Reshaping a minibinder for an AsnC family regulator

The target, an AsnC family transcriptional regulator from Gammaproteobacteria: MKLDRYERAILTTLQSDGRISNRDLAQKVGLSPSPCWRRLRELEQRGVIRGYSAQLDTEQLGFALRAFAHVSLNNHHPETVGQFDDAVRDWPEILECYMTSGDYDYMLKIVVPDMSAFEDFLTARLLQVPAIRAVNTSFVLRSMKDTTALPLD

The starting minibinder, 66 residues long: MLSLRVEIEYEENKNGKKVRKLHIELTFEPDEDYEDDEKIMKLVREAYGLKLRLIRRNEEEQRRNQ

The predicted pose of the binder on its target:
């Protein structure tokens, strides 16, 4: 929970440049390479840094449709909820799934190439789950901000 | 705003058999320059197409589940 000045600088840097060399990272945060590497390894071992992955451009890769779907289930029996959770986990079209408060039970972030692919996903997967009472999909018209970076001071 | 709502309801026919019904609603609330944005309007037209295909699919499924 509490981060020292150097840990915050390391994390802030890595959120924008995950391929930075240890030497360049150390120089940027004001440490020698060895203590910088040790602090970085400690953040990794503690699980503060969960991993590294490339950030991809969805449009250049042909994933032109983004949507958020709110889902209501017929009931909240553990069997019903577990079945839904397991199904969602396996579907690559769903990038994020949250149980939420309010009028719906879940919010899903869905990314597909186009409306035809969304139709296939909706009819062949999502609407085939017996537990679902309703699906309300909001299509993304424009993306104004899309970042994973945490505001670390 | 462009949203597609699909609600699933089971009804009994006169024979007591449960029949799956879909209630499908598409909402588009145009605003300012949406009507002049070709990418947005293409998406809107595609969403209306999807609504119609879902309605047709639901009607075909009900006939098969007689």
């Amino acid at each position: 929970m509490k981060l020292d000045r150097y840990e915050r600088a390391i994390l802030t840097t890595l959120q924008s440049d995950g391929r930075i060399s240890n030497r360049d990272l150390a120089q940027k945060v004001g440490l020698s390479p060895s203590p910088c590497w040790r602090r970085l390894r400690e953040l990794e071992q503690r699980g503060v840094i969960r991993g590294y992955s490339a950030q991809l451009d969805t449009e250049q890769l042909g994933f032109a449709l983004r949507a958020f779907a709110h889902v209501s289930l017929n009931n909240h029996h553990p069997e019903t909820v577990g079945q839904f959770d397991d199904a969602v986990r396996d579907w690559p079209e769903i990038l994020e799934c949250y149980m939420t408060s309010g009028d719906y039970d879940y919010m899903l972030k869905i990314v597909v190439p186009d409306m035809s692919a969304f139709e296939d996903f909706l009819t062949a997967r999502l609407l085939q789950v017996p537990a679902i009472r309703a699906v309300n999909t909001s299509f993304v018209l424009r993306s104004m901000k899309d970042t994973t970076a945490l505001p670390l001071d | 705003m462009l949203s597609l709502r699909v609600e699933i309801e089971y009804e009994e026919n006169k024979n007591g058999k449960k029949v799956r019904k879909l209630h499908i609603e598409l909402t588009f609330e145009p605003d300012e320059d949406y009507e002049d944005d070709e990418k947005i309007m293409k998406l809107v037209r595609e969403a209306y197409g999807l609504k119609l295909r879902l309605i047709r699919r639901n009607e075909e499924e009900q006939r098969r589940n007689q």

The site combined an exposed target strand, R133 to F139, with a helical face bearing M115, F118, E119, L122, T123 and L127. The binder's first strand paired with the target strand through backbone hydrogen bonds from L2, L4, V6 and I8, while its helix laid L50, R53 and R57 against the helical face. Residues numbered above 66 always belong to the target, and lower numbers are the binder's unless stated.

All structures and outcomes here were computed, and none was measured. Each round was compared with the baseline, the best design up to that point.

Round 1 combined R20->M and I40->L and was predicted to bind far more weakly. R20, on the second strand, had hydrogen bonded to the backbone of L127, and I40, on the helix, had rested against L141. Methionine cannot replace arginine as a hydrogen bond donor, a plausible cost, but the variant could not be placed reliably and neither replacement was tested alone.

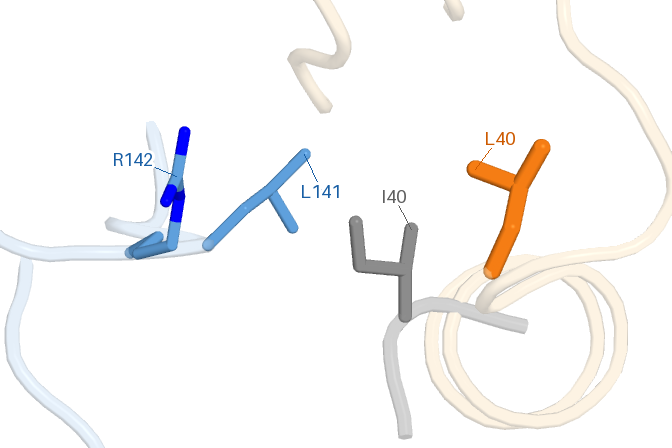
I40->L near L141 and R142, with the old side chain in gray, the new one in orange and target residues in blue. In every panel, a dashed line is a polar contact in that particular model; the text counts only contacts that most of the models share.

Round 2 tried E7->I and E46->S, with no appreciable change in predicted binding. E7 had leaned on A134, whereas isoleucine only grazed it and R133. On the helix, serine kept the contact with M115, suggesting that glutamate's charge was unnecessary there. The baseline stayed.

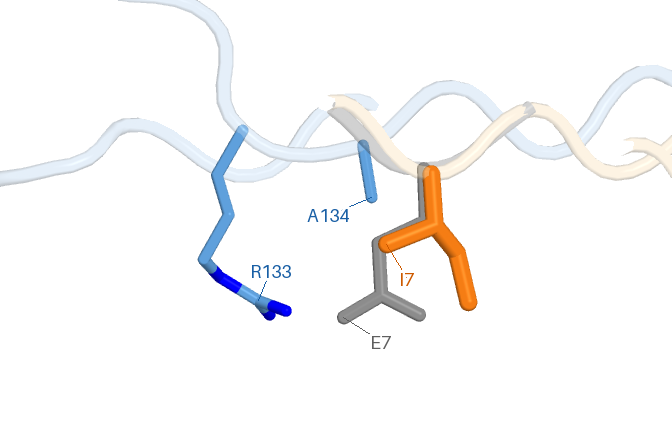
E7->I beside target R133 and A134.

In round 3, L43->F with L54->Y was computed to be strongly unfavorable. These helix leucines had touched the target's L65 and L122, respectively. Aromatic rings may have been too bulky for one or both spaces, though no dependable complex emerged to show it.

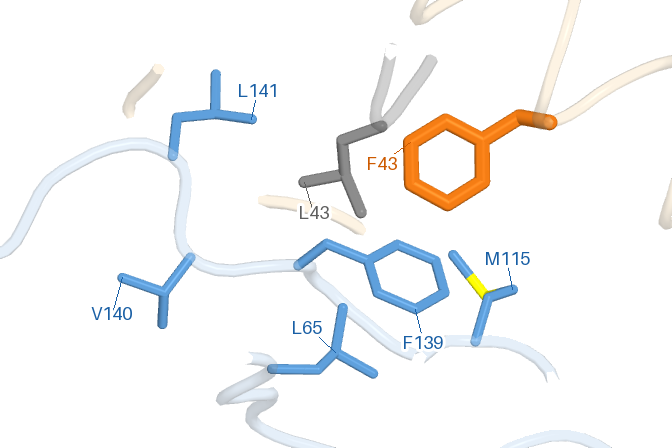
L43->F overlaid on the baseline pose, with target L65, M115, F139, V140 and L141.

Round 4 brought L4->S, V6->G and R20->V, and the design was predicted to bind much more weakly. L4 had lain against F139 and V6 against L127. Serine and glycine stripped away that hydrophobic surface, while valine could not supply R20's hydrogen bond. Any of these losses might explain why the binder found no convincing position.

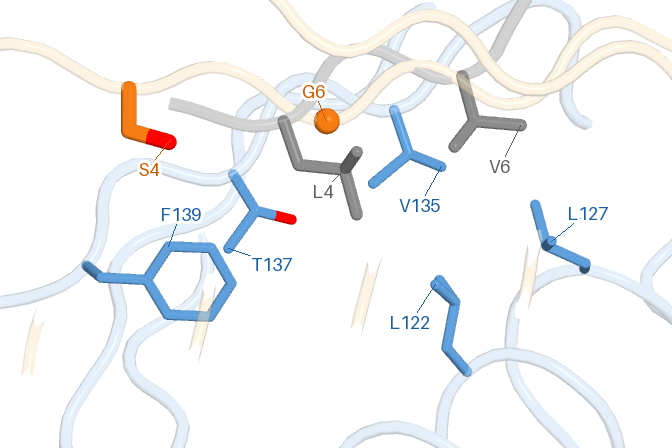
L4->S and V6->G superimposed on the baseline pose, near target L122, L127, V135, T137 and F139.

Round 5 paired L4->F with E46->M and was computed to be highly unfavorable. Both new side chains were hydrophobic, like the old residues' partners F139 and M115, yet the binding arrangement became uncertain. Shape may have mattered more than greasiness, although the two effects could not be separated.

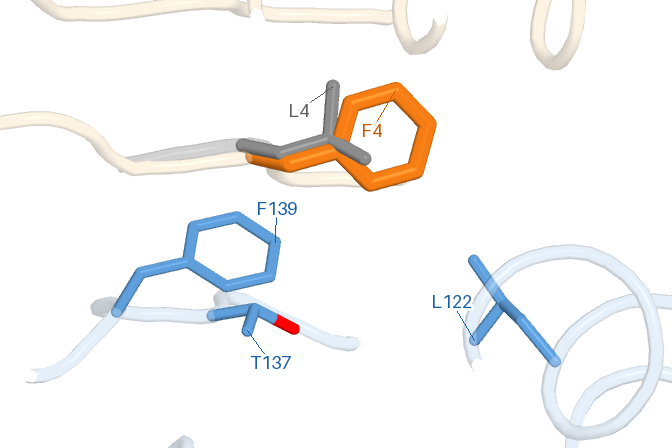
L4->F among target L122, T137 and F139.

Round 6 introduced S3->N and R5->L on the first strand and was predicted to bind more tightly. Serine had only brushed the target strand, but asparagine's amide reached far enough to hydrogen bond with N136 and S138. Leucine lay against N136, as arginine had. Elsewhere, D33 gained a backbone hydrogen bond to R142 and L43 reached M115, while E7 left A134. The new bonds from N3 offered an appealing explanation, though L5 may have contributed. Both replacements entered the baseline.

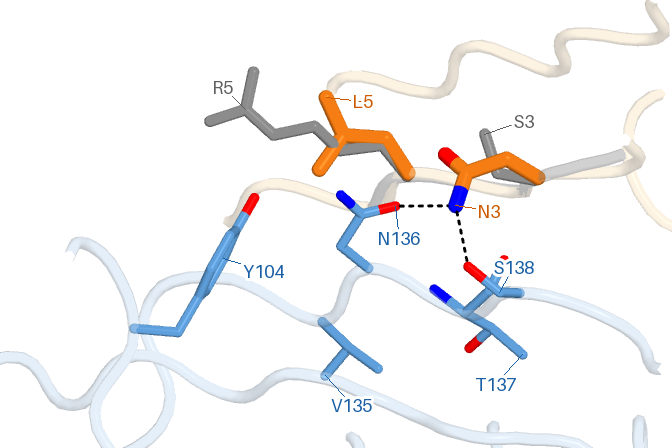
S3->N and R5->L facing target Y104 and V135 to S138.

For round 7, N3->Q and L4->F were computed to be very unfavorable. Glutamine carries the same amide one carbon farther out, and it lost the bonds to N136 and S138. Phenylalanine kept the backbone bond to T137 and the contact with F139, and even reached L122, but D33, Y34 and L43 lost contacts elsewhere. L4->F had now appeared twice with a large predicted loss, hinting that the ring disturbed the fit, though it was never tried alone.

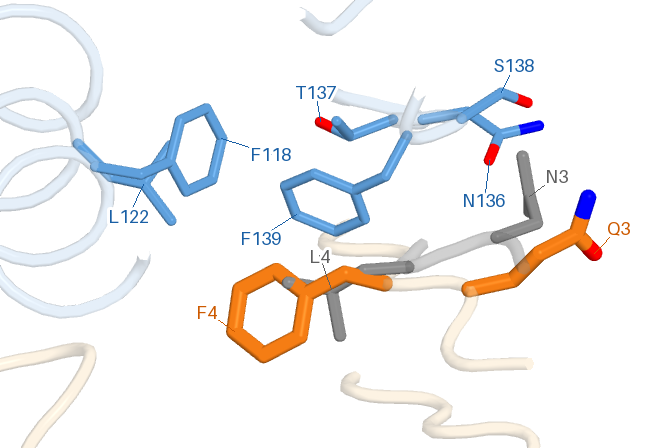
N3->Q and L4->F with target F118, L122 and N136 to F139.

Round 8 made the replacements M1->S, D31->P and E38->P, which together were computed to be favorable. D31, in a loop, had lacked a lasting target contact, whereas proline settled its nonpolar ring against L141. Nearby, D33 traded its backbone bond to R142 for a salt bridge, while Y34 left L141 and L43 left M115. Position 1 still only skimmed L141, and position 38, in the helix, stayed clear of the target. The prolines may also have stiffened the binder, but no single replacement could be credited. All three were carried forward.

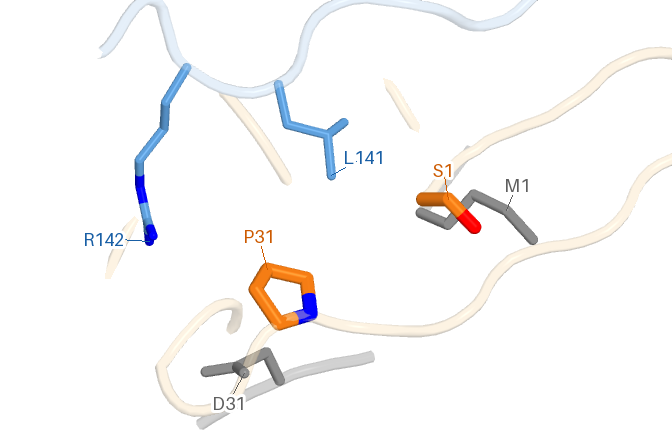
D31->P and M1->S near target L141 and R142.

Round 9 tested V44->A and K51->Y, and predicted binding was about the same. Neither helix position engaged the target before or after. P31 slipped off L141 without evident cost, which suggested that this contact alone did not account for the previous gain. The baseline was retained.

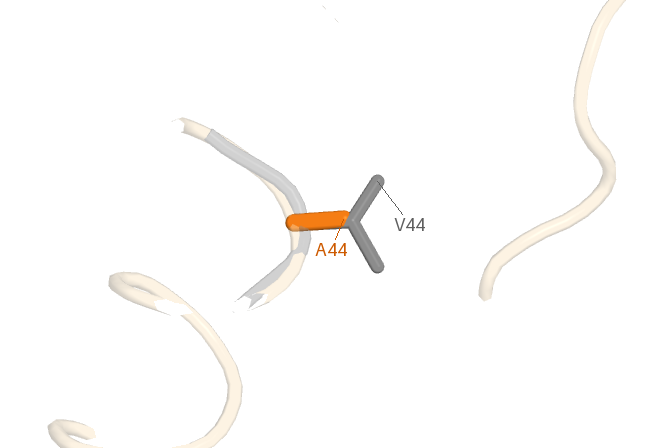
V44->A, with no target residue close enough to draw.

Y48->R and K51->Y, in round 10, were computed to be neutral and were not kept. Old and new side chains alike stayed out of steady contact with the target, so moving a positive charge and an aromatic ring along the helix apparently mattered little.

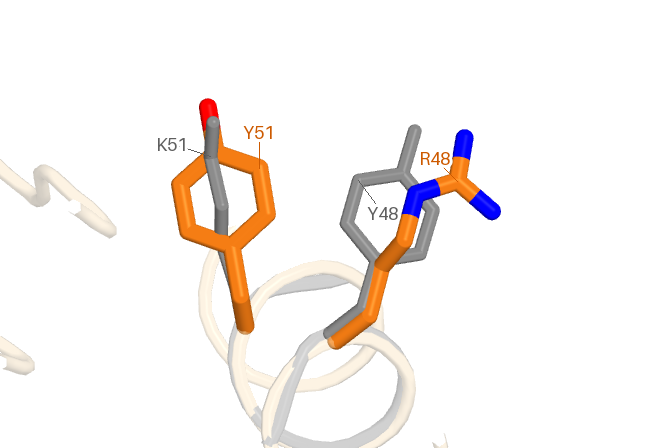
Y48->R and K51->Y, with no target residue near enough to show.

Round 11 took K18->M and E25->G, again leaving predicted binding and the baseline unchanged. Both positions lay on the second strand, and neither held the target in either form. Even glycine, usually a poor strand former, was tolerated here.

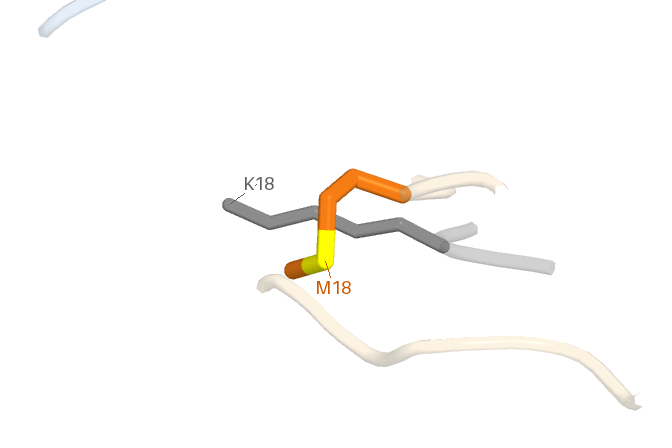
K18->M, with no target residue within drawing range.

Round 12 combined D33->G, K39->E and E46->A and was computed to be roughly neutral. This removed the baseline's salt bridges from D33 to R142 and from K39 to the target's E59. D37 also lost its bridge to R142, while Y34 moved against that arginine. Alanine still touched M115. Salt bridges exposed to water often contribute little, which may explain the tolerance. Nothing was adopted.

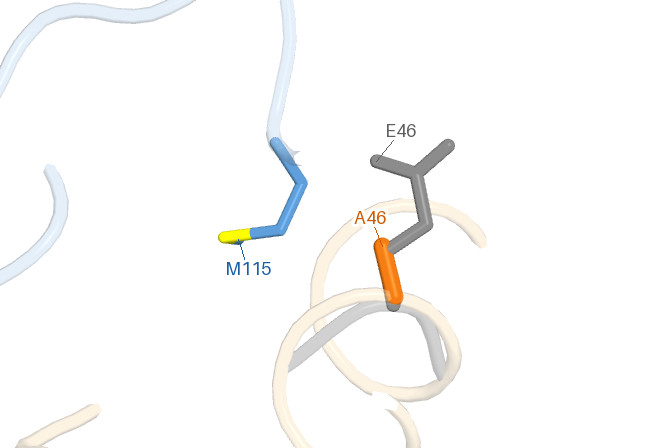
E46->A next to target M115.

With L4->D, Y10->F and R20->L, round 13 was predicted to bind far more weakly. Aspartate put a charge where leucine had met F139. Phenylalanine lacked the hydroxyl with which Y10 could bond to the backbone of P130, and leucine could not maintain R20's bond to L127. Each was a plausible liability, and the modelled complex was too uncertain to distinguish them.

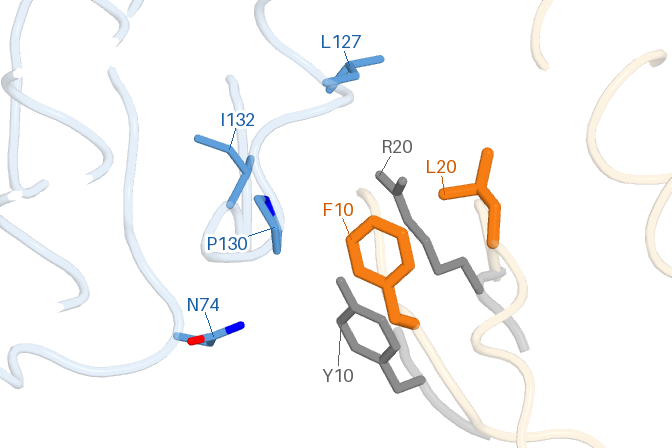
Y10->F and R20->L laid over the baseline pose, with target N74, L127, P130 and I132.

Round 14 tried L5->F and I40->V, and predicted binding held level. The ring at position 5 covered A134 as well as N136, and E7 gained a salt bridge with R133. The smaller valine kept L141 but lost R142. The additions brought no net benefit, so the baseline stood.

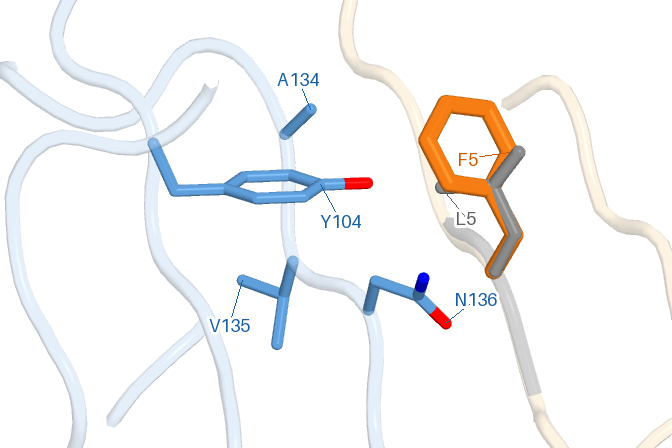
L5->F beside target Y104, A134, V135 and N136.

In round 15, I8->P and I40->S were computed to make little difference and were set aside. Proline has no backbone NH, and it gave up the hydrogen bond with R133 while still touching I132, so this end of the strand pairing seemed forgiving. Serine exchanged isoleucine's nonpolar contacts for a hydrogen bond to the backbone of L141. The tolerance of both valine and serine at position 40 turned suspicion for round 1 toward R20->M.

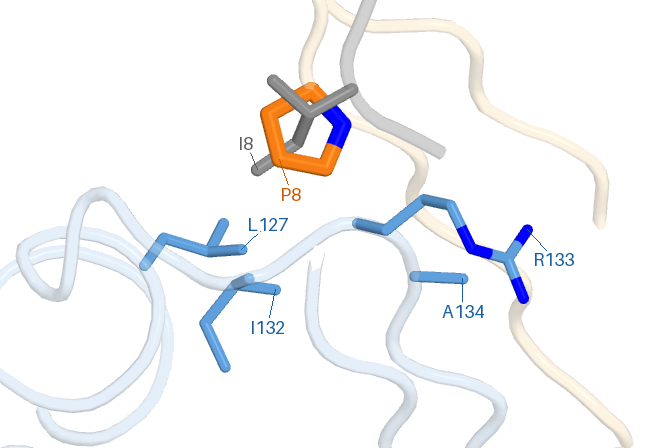
I8->P near target L127, I132, R133 and A134.

Round 16 joined L5->D with V6->P and was computed to be strongly unfavorable. Aspartate added a hydrogen bond to N136, and proline retained a backbone bond with V135. However, position 6 no longer reached L127, I8 left I132, and D33 lost its salt bridge. A proline in mid-strand may have distorted the pairing, though the new charge could also have been costly.

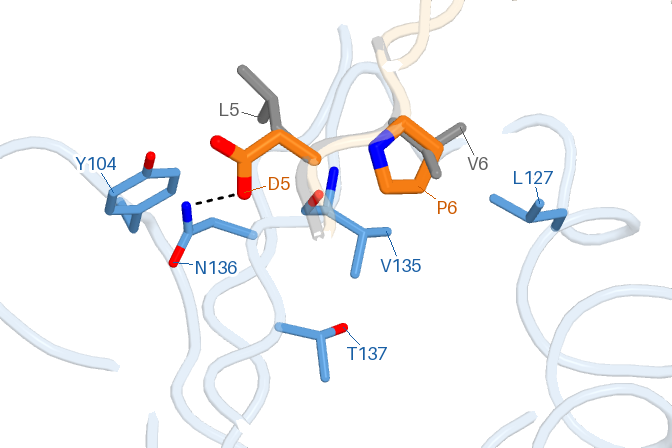
L5->D and V6->P with target Y104, L127 and V135 to T137.

Round 17 used V6->I and D33->G, with predicted binding essentially unchanged. Isoleucine, branched and strand-friendly like valine, preserved the bond with V135 and the contact with L127, and also reached L122. Glycine again gave up the bridge to R142, and L2, I40 and L43 shed some contacts. The baseline remained in place.

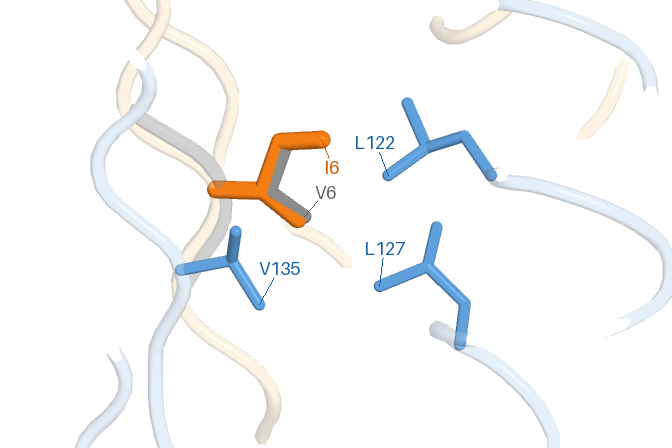
V6->I against target L122, L127 and V135.

Round 18 brought together L5->Q, D33->Y and L50->Y, and was predicted to bind much more weakly. Glutamine gained a hydrogen bond to N136, while Y33 made no lasting target contact. L50 had nestled among M115, F118 and E119, but tyrosine left M115, reached L122 and hydrogen bonded to T123. N3 also shifted its contacts and P31 left L141. Since the D33 bridge had appeared dispensable, a poorly fitting ring at position 50 was a reasonable suspect, but the other replacements could not be excluded.

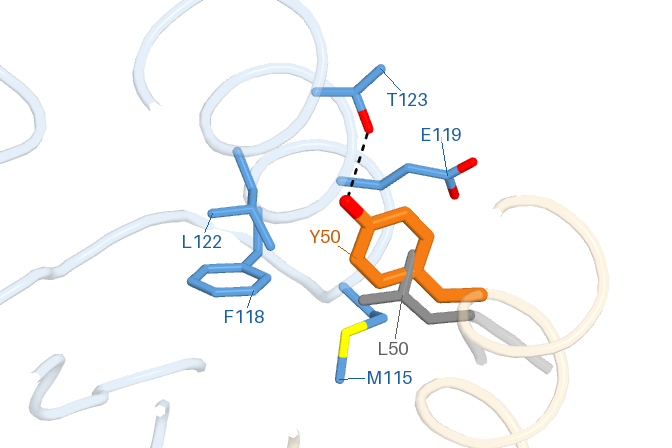
L50->Y among target M115, F118, E119, L122 and T123.

The best design overall came from round 8 and carried M1->S, S3->N, R5->L, D31->P and E38->P. It was predicted to bind more tightly than the start, with a confidently modelled interface.

Its sequence: SLNLLVEIEYEENKNGKKVRKLHIELTFEPPEDYEDDPKIMKLVREAYGLKLRLIRRNEEEQRRNQ

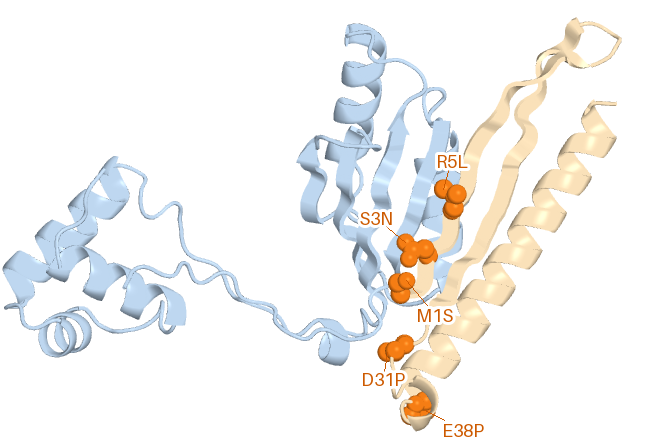
The final complex, with the target in pale blue, the binder in pale orange and side chains differing from the start as orange spheres.

For this target, the predictions favored a binder strand paired with V135, T137 and F139, with leucine at position 4 against F139 and valine or isoleucine at position 6 against L127. They favored asparagine at position 3, bonding to N136 and S138, alongside a nonpolar residue at 5, and arginine at 20 to reach the backbone of L127. The best design also kept L2 on F139 and L141, Y10 bonded to P130, and prolines at 31 and 38. On the helix, the predictions favored keeping leucines at 43, 50 and 54. R53 and R57 paired with E119, though their importance was never tested.

Position 40, small residues at 46 and the salt bridges from 33 and 39 appeared to offer freedom. The changes to avoid, all inferred from combined replacements, were aromatic rings at 4, 43, 50 or 54, polar residues at 4 or 5, glycine or proline at 6, glutamine at 3 and the loss of R20.